# Substitutions in a minibinder against a HEPN AbiU2-like domain-containing protein

The target is a HEPN AbiU2-like domain-containing protein.

Target sequence: MFNRRTIEDLSYKETVDKIVELNKHIRSFWSNAHGWAPIDAADLLSKSRLDWLVSLSYSLYKWEINPQNEAEYGDLILAWANLGTLVEGSMKFFLSVFYEDYKNDINAMKRRGQQVDPDGAMFDGLRTFFEKSVWIDTERQDKNDWLKEIQAKRNAIHAYKDREIDDFNTFRNQVKKYLSFLMDLLGRVPYPDYQYGPDLFIR

Starting binder sequence: SNAYSGSLDYLIRSFTKVAEEYEETGDEELAKIFREILKLLEKIEKSDDPEEQAELKSEVFELFMEAKEKIKER

Co-folded model of the target and the binder:
Amino acid sequence: MFNRRTIEDLSYKETVDKIVELNKHIRSFWSNAHGWAPIDAADLLSKSRLDWLVSLSYSLYKWEINPQNEAEYGDLILAWANLGTLVEGSMKFFLSVFYEDYKNDINAMKRRGQQVDPDGAMFDGLRTFFEKSVWIDTERQDKNDWLKEIQAKRNAIHAYKDREIDDFNTFRNQVKKYLSFLMDLLGRVPYPDYQYGPDLFIR
Amino acid sequence: SNAYSGSLDYLIRSFTKVAEEYEETGDEELAKIFREILKLLEKIEKSDDPEEQAELKSEVFELFMEAKEKIKER
């Protein structure tokens, strides 16, 4: 019997439900890594606000319904910032898990000649690092182009100048792409056994 | 291959670092547990038999649970 759904089949609410579930897993398993992860990675993970990633995931529920007033574009700008911060945080989380490899990567981010740790990195730095060191050839362009789009939309929060922000339907479709991105990142994260890992299936 | 893949290679590198950290501080009990986990992971890496791999993964699960309990006691 075929009963497996895909991300494409999800409503917006169901998409946000899964994002919350996955970020709760991240907080639950990775916030307390001292003793079983390398010390420097555990320090980064424990001082990072993985609880804020959970809280920001909950805020995505606000964007299910378009506002019925002059706040519509302001709320859309805040929605893109909400999503952009989640994407940024997921990349920071990923590099914190892989921190031993990140530290020794020739492409590790630098500011004024000094290595930048993932928790202090800017979105463009993270995107560029993923482009060089994380994405393989077959996925590199699509993933990098998507991250550039998210970065541009998030930067609308600085917008006195006119910028392309699209609409809430586009935004909600991009939240589905964030779920896909998050599930893809979590599929790469090392767990000692599958029972410690998240549920990476759509039910 | 890509270092940022959730592979058996990463687990081996990560738990090697953890074991070395315990050896450096003199926690022989936890160092031994992580060295045992590493031996199991290396056997999984070399195995071509899915049933053997499943049994070895179950042993990794149990040893990791034991490690977590002992870490709580610290």

All structures and binding changes described here are computed, and none has been checked by measurement.

Trial 1. Owing to the substitution of binder phenylalanine 64 to arginine, the predicted complex weakens greatly against the reference, meaning the best design so far, here the starting binder. From helix 3, Phe64 packs against the target's Trp36, Pro192 and Tyr196. Arginine keeps only the Trp36 packing and adds a hydrogen bond to the target's Gly35 backbone. A charged, flexible chain is probably a poor replacement for a ring among these largely nonpolar neighbours.

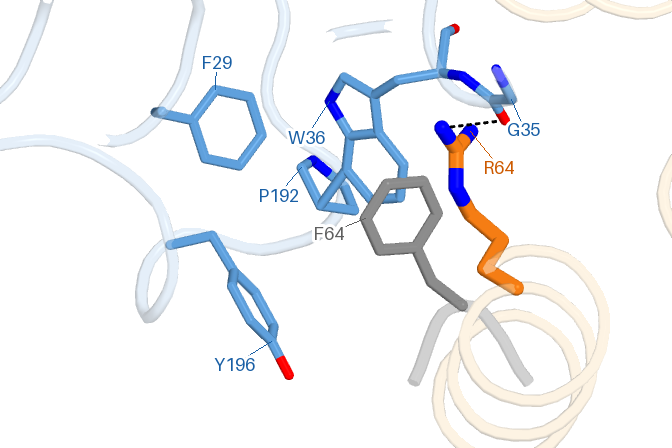
Phenylalanine 64 to arginine near target Gly35, Trp36, Pro192 and Tyr196, with the old side chain gray, the new one orange and target residues blue. Dashes in these pictures mark polar contacts in a single prediction; some don't hold up in repeat predictions, and the text doesn't count them.

Trial 2. Carrying leucine 11 to arginine, the binder is predicted to bind worse than the reference. Leu11, in helix 1, rests on the target's Pro190 and Tyr191. Arginine trades that packing for a hydrogen bond to the Tyr191 backbone, which apparently does not repay the lost hydrophobic contact.

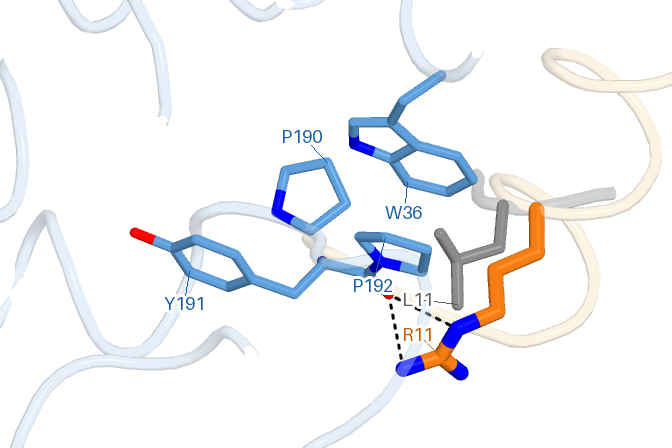
Leucine 11 to arginine beside target Pro190 and Tyr191.

Trial 3. Together, leucine 11 to phenylalanine, glutamate 21 to threonine, phenylalanine 64 to leucine and isoleucine 71 to methionine make a much poorer predicted binder than the reference. Phe11 extends its packing to target Trp36 and Pro192, but the other positions give up contacts. Thr21 loses target Pro38 and the hydrogen bond to the Ile39 backbone, Leu64 holds only Trp36, and Met71 leaves Gly35 and Trp36 for His34. These losses may outweigh the gain, though none is tested separately.

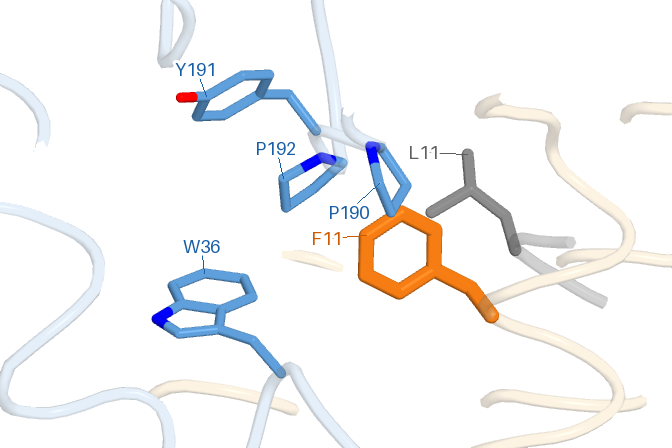
Leucine 11 to phenylalanine among target Trp36, Pro190, Tyr191 and Pro192.

Trial 4. For the asparagine 2 to histidine variant, predicted binding strength grows. Asn2, in the binder's N-terminal loop, hydrogen-bonds to the backbone of target Val134, whereas His2 has no steady partner. The contacts do not explain the gain. His2 is carried forward in the new reference.

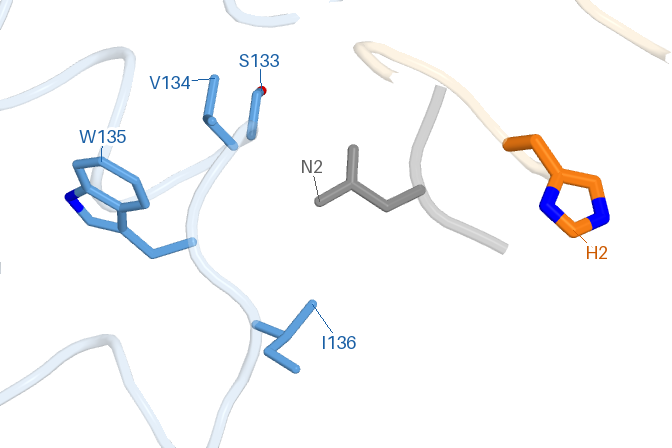
Asparagine 2 to histidine near target Ser133, Val134 and Ile136.

Trial 5. Per the model, binding after methionine 65 to glutamine moves upward. Met65, in helix 3, only grazes target Tyr196, while glutamine hydrogen-bonds to target Asp193. An amide plausibly suits this polar edge of the site better than methionine does. Elsewhere, binder His2 now reaches target Val134 and Ile136, and binder Tyr4 loses target Leu95 and Tyr102. Gln65 joins His2 in the reference.

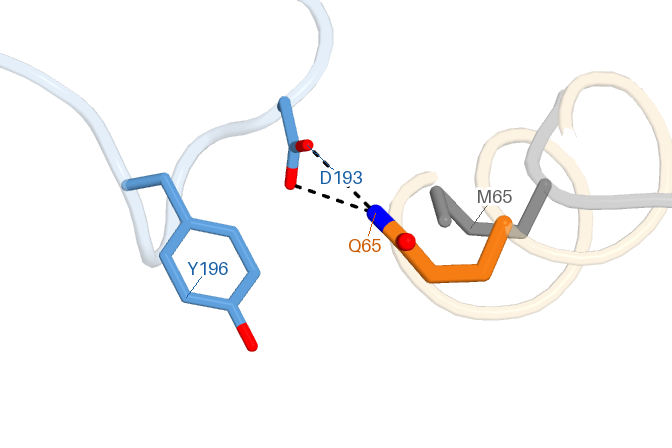
Methionine 65 to glutamine beside target Asp193 and Tyr196.

Trial 6. Owing to arginine 13 to lysine, serine 14 to tryptophan, lysine 17 to phenylalanine and phenylalanine 61 to lysine, the modelled complex weakens. Lys13 preserves the salt bridge to target Asp101, Phe17 retains target Pro38 and Glu100, and Lys61 moves from target Asp193 to Tyr196. Where Ser14 only brushes Pro38, tryptophan packs widely, including against target Trp30, Trp36, Val97 and Pro190. Yet binder Tyr10 loses its hydrogen bond to the Val97 backbone, and binder Glu21 comes off Pro38. Crowding in helix 1 is possible, but no single substitution can be blamed.

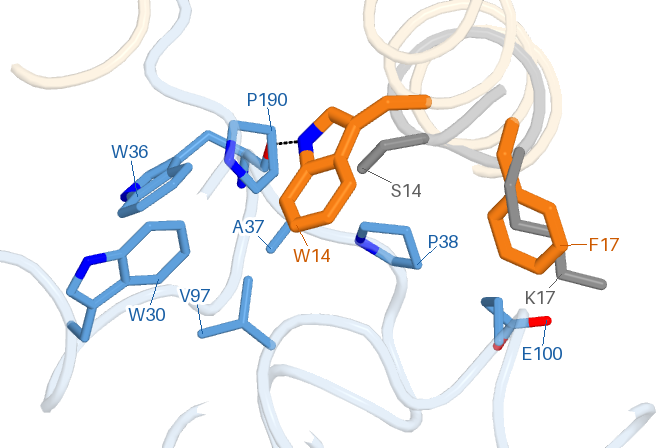
Serine 14 to tryptophan and lysine 17 to phenylalanine around target Trp36, Pro38, Val97 and Glu100.

Trial 7. Carrying phenylalanine 61 to arginine, the binder is expected to bind about as well as the reference, which stays unchanged. Packing at this helix 3 position shifts from target Asp193 to Pro192, with no salt bridge appearing. Unlike nearby position 64, it seems able to do without its ring.

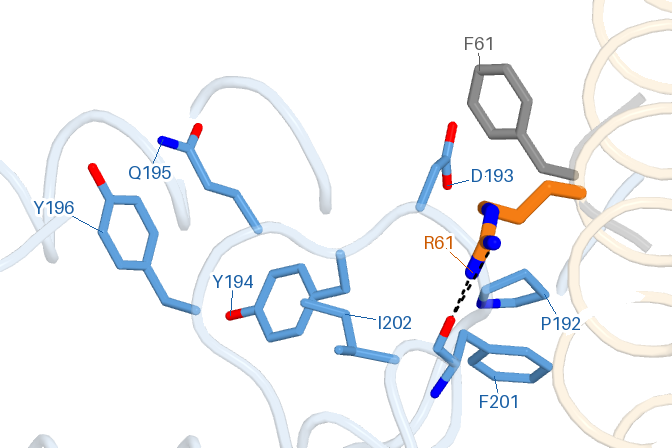
Phenylalanine 61 to arginine near target Pro192, Asp193 and Tyr196.

Trial 8. Relative to the reference, tyrosine 22 to arginine gives a poorer predicted binder. Tyr22, in helix 1, lies against target Gly35 and hydrogen-bonds to its backbone, whereas arginine makes only glancing contact with Gly35 and Ile39. Glycine leaves the backbone accessible, and a flat ring with a polar group probably exploits that better than a flexible chain.

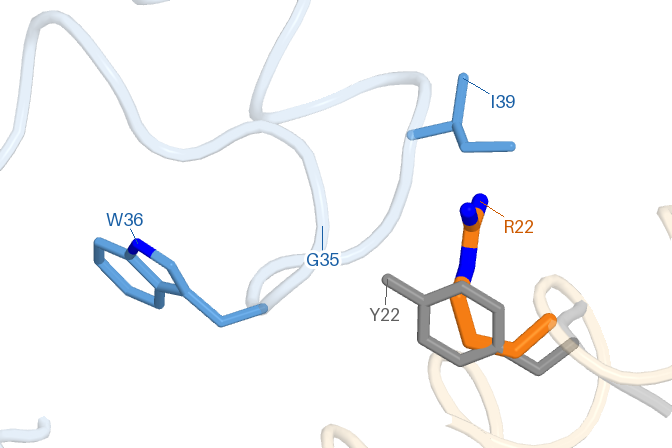
Tyrosine 22 to arginine beside target Gly35 and Ile39.

Trial 9. For the leucine 11 to phenylalanine variant, predicted binding strength persists at about the same level, and the reference keeps leucine. The ring retains target Pro190 and adds Tyr191 and Ile202, while binder Val18 loses target Trp36 and binder Tyr10 loses its bond to the Val97 backbone. Position 11 appears to accept either hydrophobic side chain, so this substitution alone is unlikely to account for trial 3.

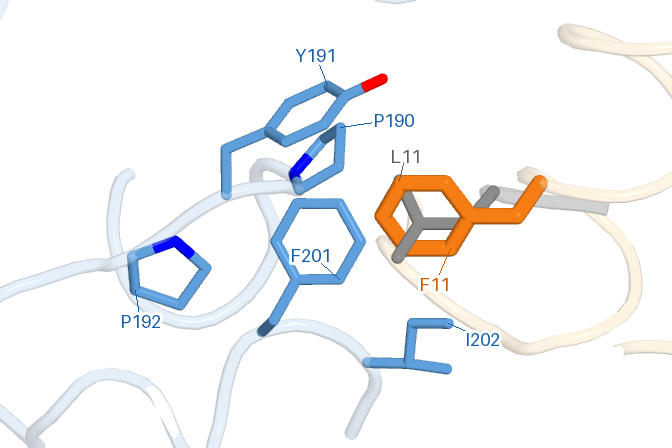
Leucine 11 to phenylalanine near target Pro190, Tyr191 and Ile202.

Trial 10. Per the model, binding after tyrosine 4 to histidine, leucine 11 to isoleucine, arginine 13 to glutamate and phenylalanine 64 to threonine moves sharply downward. The variant has no reliable placement on the target, so only the old contacts can be read. Tyr4 fills a pocket lined by target Phe94, Phe98, Phe129 and Val134 and hydrogen-bonds to Asp105. Leu11 covers target Pro190, Arg13 pairs with Asp101, and Phe64 packs against Phe29, Trp36 and Pro192. Shrinking both aromatic side chains and placing an acid near Asp101 could each contribute.

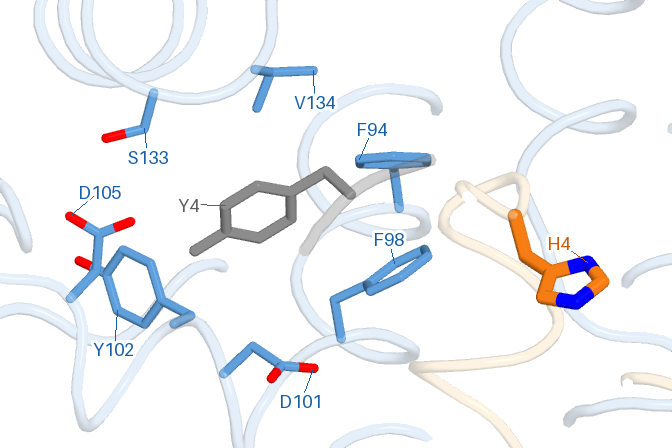
Tyrosine 4 to histidine, with the variant laid onto the earlier design's pose, among target Phe94, Phe98, Asp105 and Val134.

Trial 11. Owing to histidine 2 to asparagine, alanine 3 to proline, glutamine 65 to methionine and glutamate 73 to lysine, the predicted complex weakens. Asn2 keeps the bond to the target's Val134 backbone but lacks histidine's packing on Val134 and Ile136. Met65 gives up the side-chain hydrogen bond to target Asp193, bonding to Tyr196 through backbone instead. Pro3 meets target Asp101 as alanine does, and position 73 has no lasting contact either way. The result is consistent with undoing trials 4 and 5, although the other substitutions may matter too.

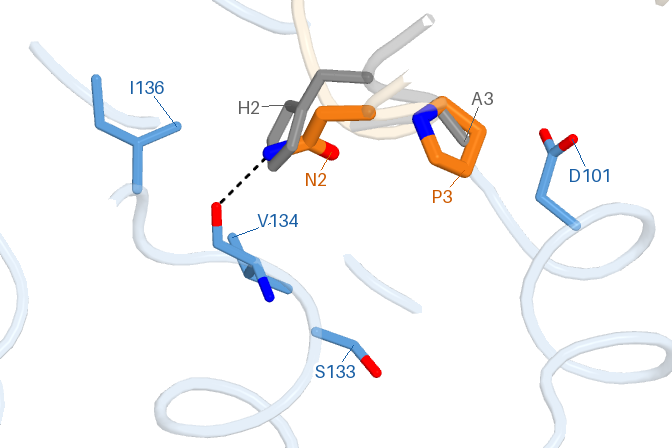
Histidine 2 to asparagine and alanine 3 to proline near target Asp101, Val134 and Ile136.

Trial 12. Carrying lysine 17 to asparagine, the binder is predicted to bind far worse than the reference. Lys17, in helix 1, packs against target Pro38 and Glu100. Asparagine keeps Pro38 and hydrogen-bonds to the target's Ile39 backbone, but loses Glu100. The binder shifts, taking its Val18 off target Trp36 and Ala37. A short polar side chain probably cannot supply the packing that lysine's hydrocarbon stem provides, and asparagine is also less suited to a helix.

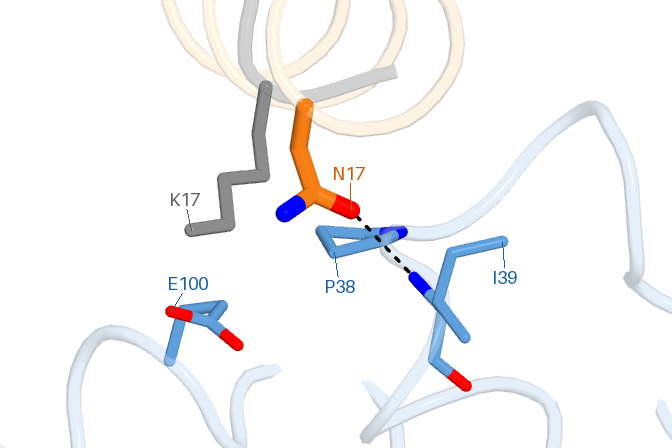
Lysine 17 to asparagine beside target Pro38, Ile39 and Glu100.

Trial 13. Relative to the reference, phenylalanine 15 to methionine, glutamate 21 to leucine, tyrosine 22 to serine and phenylalanine 64 to leucine yield a much poorer predicted binder. Met15 leaves target Pro192, and Leu21 and Ser22 abandon the backbone hydrogen bonds to target Ile39 and Gly35. Leu64 still meets target Phe29, Trp36 and Pro192, but the binder repositions, with Leu21 now against target Phe201. Helix 1 seems to lose its footing through the combined changes.

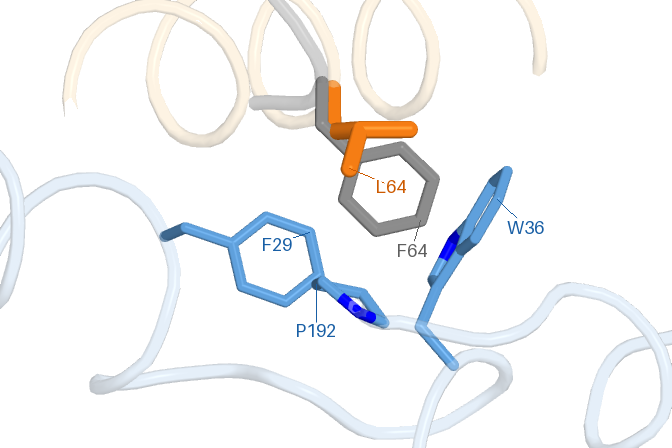
Phenylalanine 64 to leucine, with the old binder laid onto the new pose, near target Phe29, Trp36 and Pro192.

Trial 14. For the variant with alanine 3 to serine, lysine 17 to glycine, glutamate 21 to serine and lysine 68 to isoleucine, computed binding strength shrinks greatly. Ser3 loses target Asp101, while Gly17 and Ser21 let go of target Pro38 and only skim Ile39. Ile68 lacks lysine's packing on target Trp36 and its salt bridge to Asp193. The binder shifts again. Each substitution removes contact, and glycine may also loosen helix 1, so the cause cannot be narrowed down.

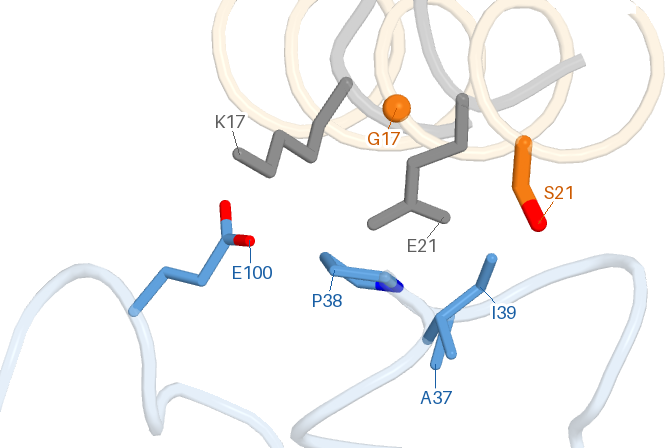
Glutamate 21 to serine and lysine 17 to glycine near target Pro38, Ile39 and Glu100.

Trial 15. Per the model, binding after phenylalanine 15 to leucine moves downward. Phe15, in helix 1, packs against target Pro192, whereas leucine loses that contact and scarcely meets target Trp36. Aromatic faces pair well with proline rings, and being hydrophobic does not seem sufficient here, which also fits the loss of Pro192 by methionine in trial 13.

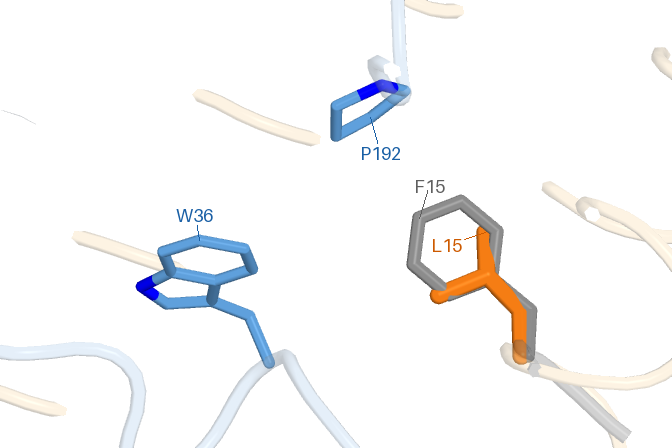
Phenylalanine 15 to leucine near target Trp36 and Pro192.

Trial 16. Owing to tyrosine 10 to histidine, lysine 17 to leucine, tyrosine 22 to histidine and lysine 57 to arginine, the predicted complex strengthens. His10 keeps target Phe98, adds Pro190, and exchanges the hydrogen bond to the Val97 backbone for one to Asp101. Leu17 preserves the packing on target Pro38 and Glu100, suggesting that a positive charge is dispensable there. His22 reproduces tyrosine's packing and hydrogen bond at target Gly35. Arg57 comes only lightly into contact with target Asp193, where lysine has no steady partner. The gain belongs to the group, and all four substitutions are carried forward.

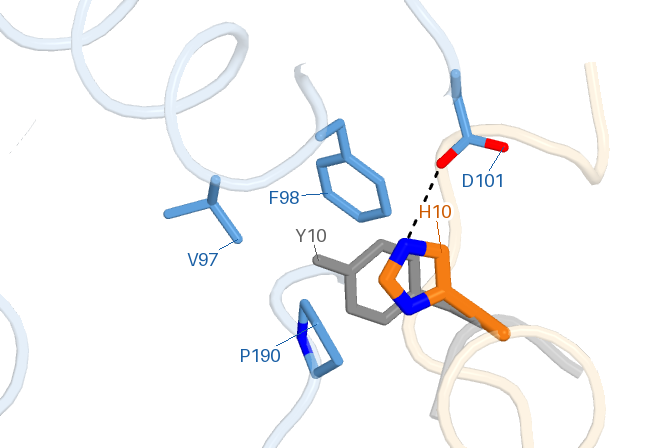
Tyrosine 10 to histidine among target Val97, Phe98, Asp101 and Pro190.

The best design overall is that of trial 16, which is predicted to bind far better than the starting binder. It differs from the start by His2, His10, Leu17, His22, Arg57 and Gln65, and its interface is modelled with confidence.

Final binder sequence: SHAYSGSLDHLIRSFTLVAEEHEETGDEELAKIFREILKLLEKIEKSDDPEEQAELRSEVFELFQEAKEKIKER

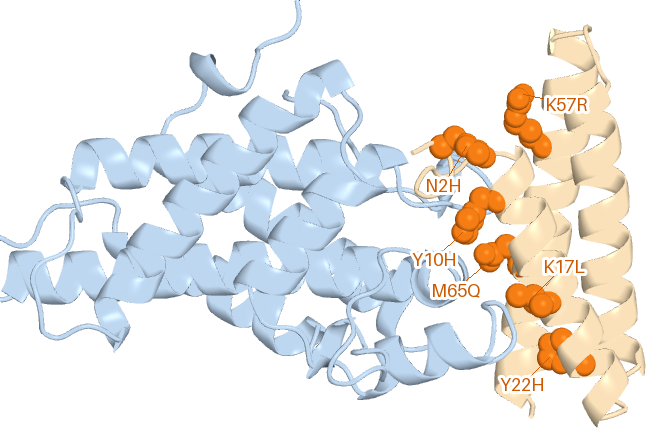
The whole final complex, with the target pale blue, the binder pale orange and side chains that differ from the start as orange spheres.

The predictions favor a binder that covers the target's Gly35 to Ile39 and Pro190 to Tyr196 stretches with closely fitting side chains. Single substitutions support phenylalanine at binder position 64 against target Trp36 and Pro192, phenylalanine at 15 against Pro192, and leucine or phenylalanine at 11 against Pro190. Position 17 appears to need enough hydrocarbon to span target Pro38 and Glu100, as in lysine or leucine. Position 22 suits a hydrogen-bonding ring, tyrosine or histidine, over target Gly35. Glutamine is preferred to methionine at 65, near target Asp193 and Tyr196, while 61 tolerates arginine. Histidine is favored at 2, although it has no steady contact in the final model.

Binder Tyr4 in the pocket by target Phe94 and Phe98, His10 and Arg13 at target Asp101, Val18 on target Trp36 and Pro38, and Glu21 at target Ile39 also carry the final interface and look worth keeping, though none is tested alone. The predictions disfavor arginine at binder positions 11, 22 and 64, asparagine at 17 and leucine at 15. More broadly, they argue against giving up established packing on this target for a new backbone hydrogen bond.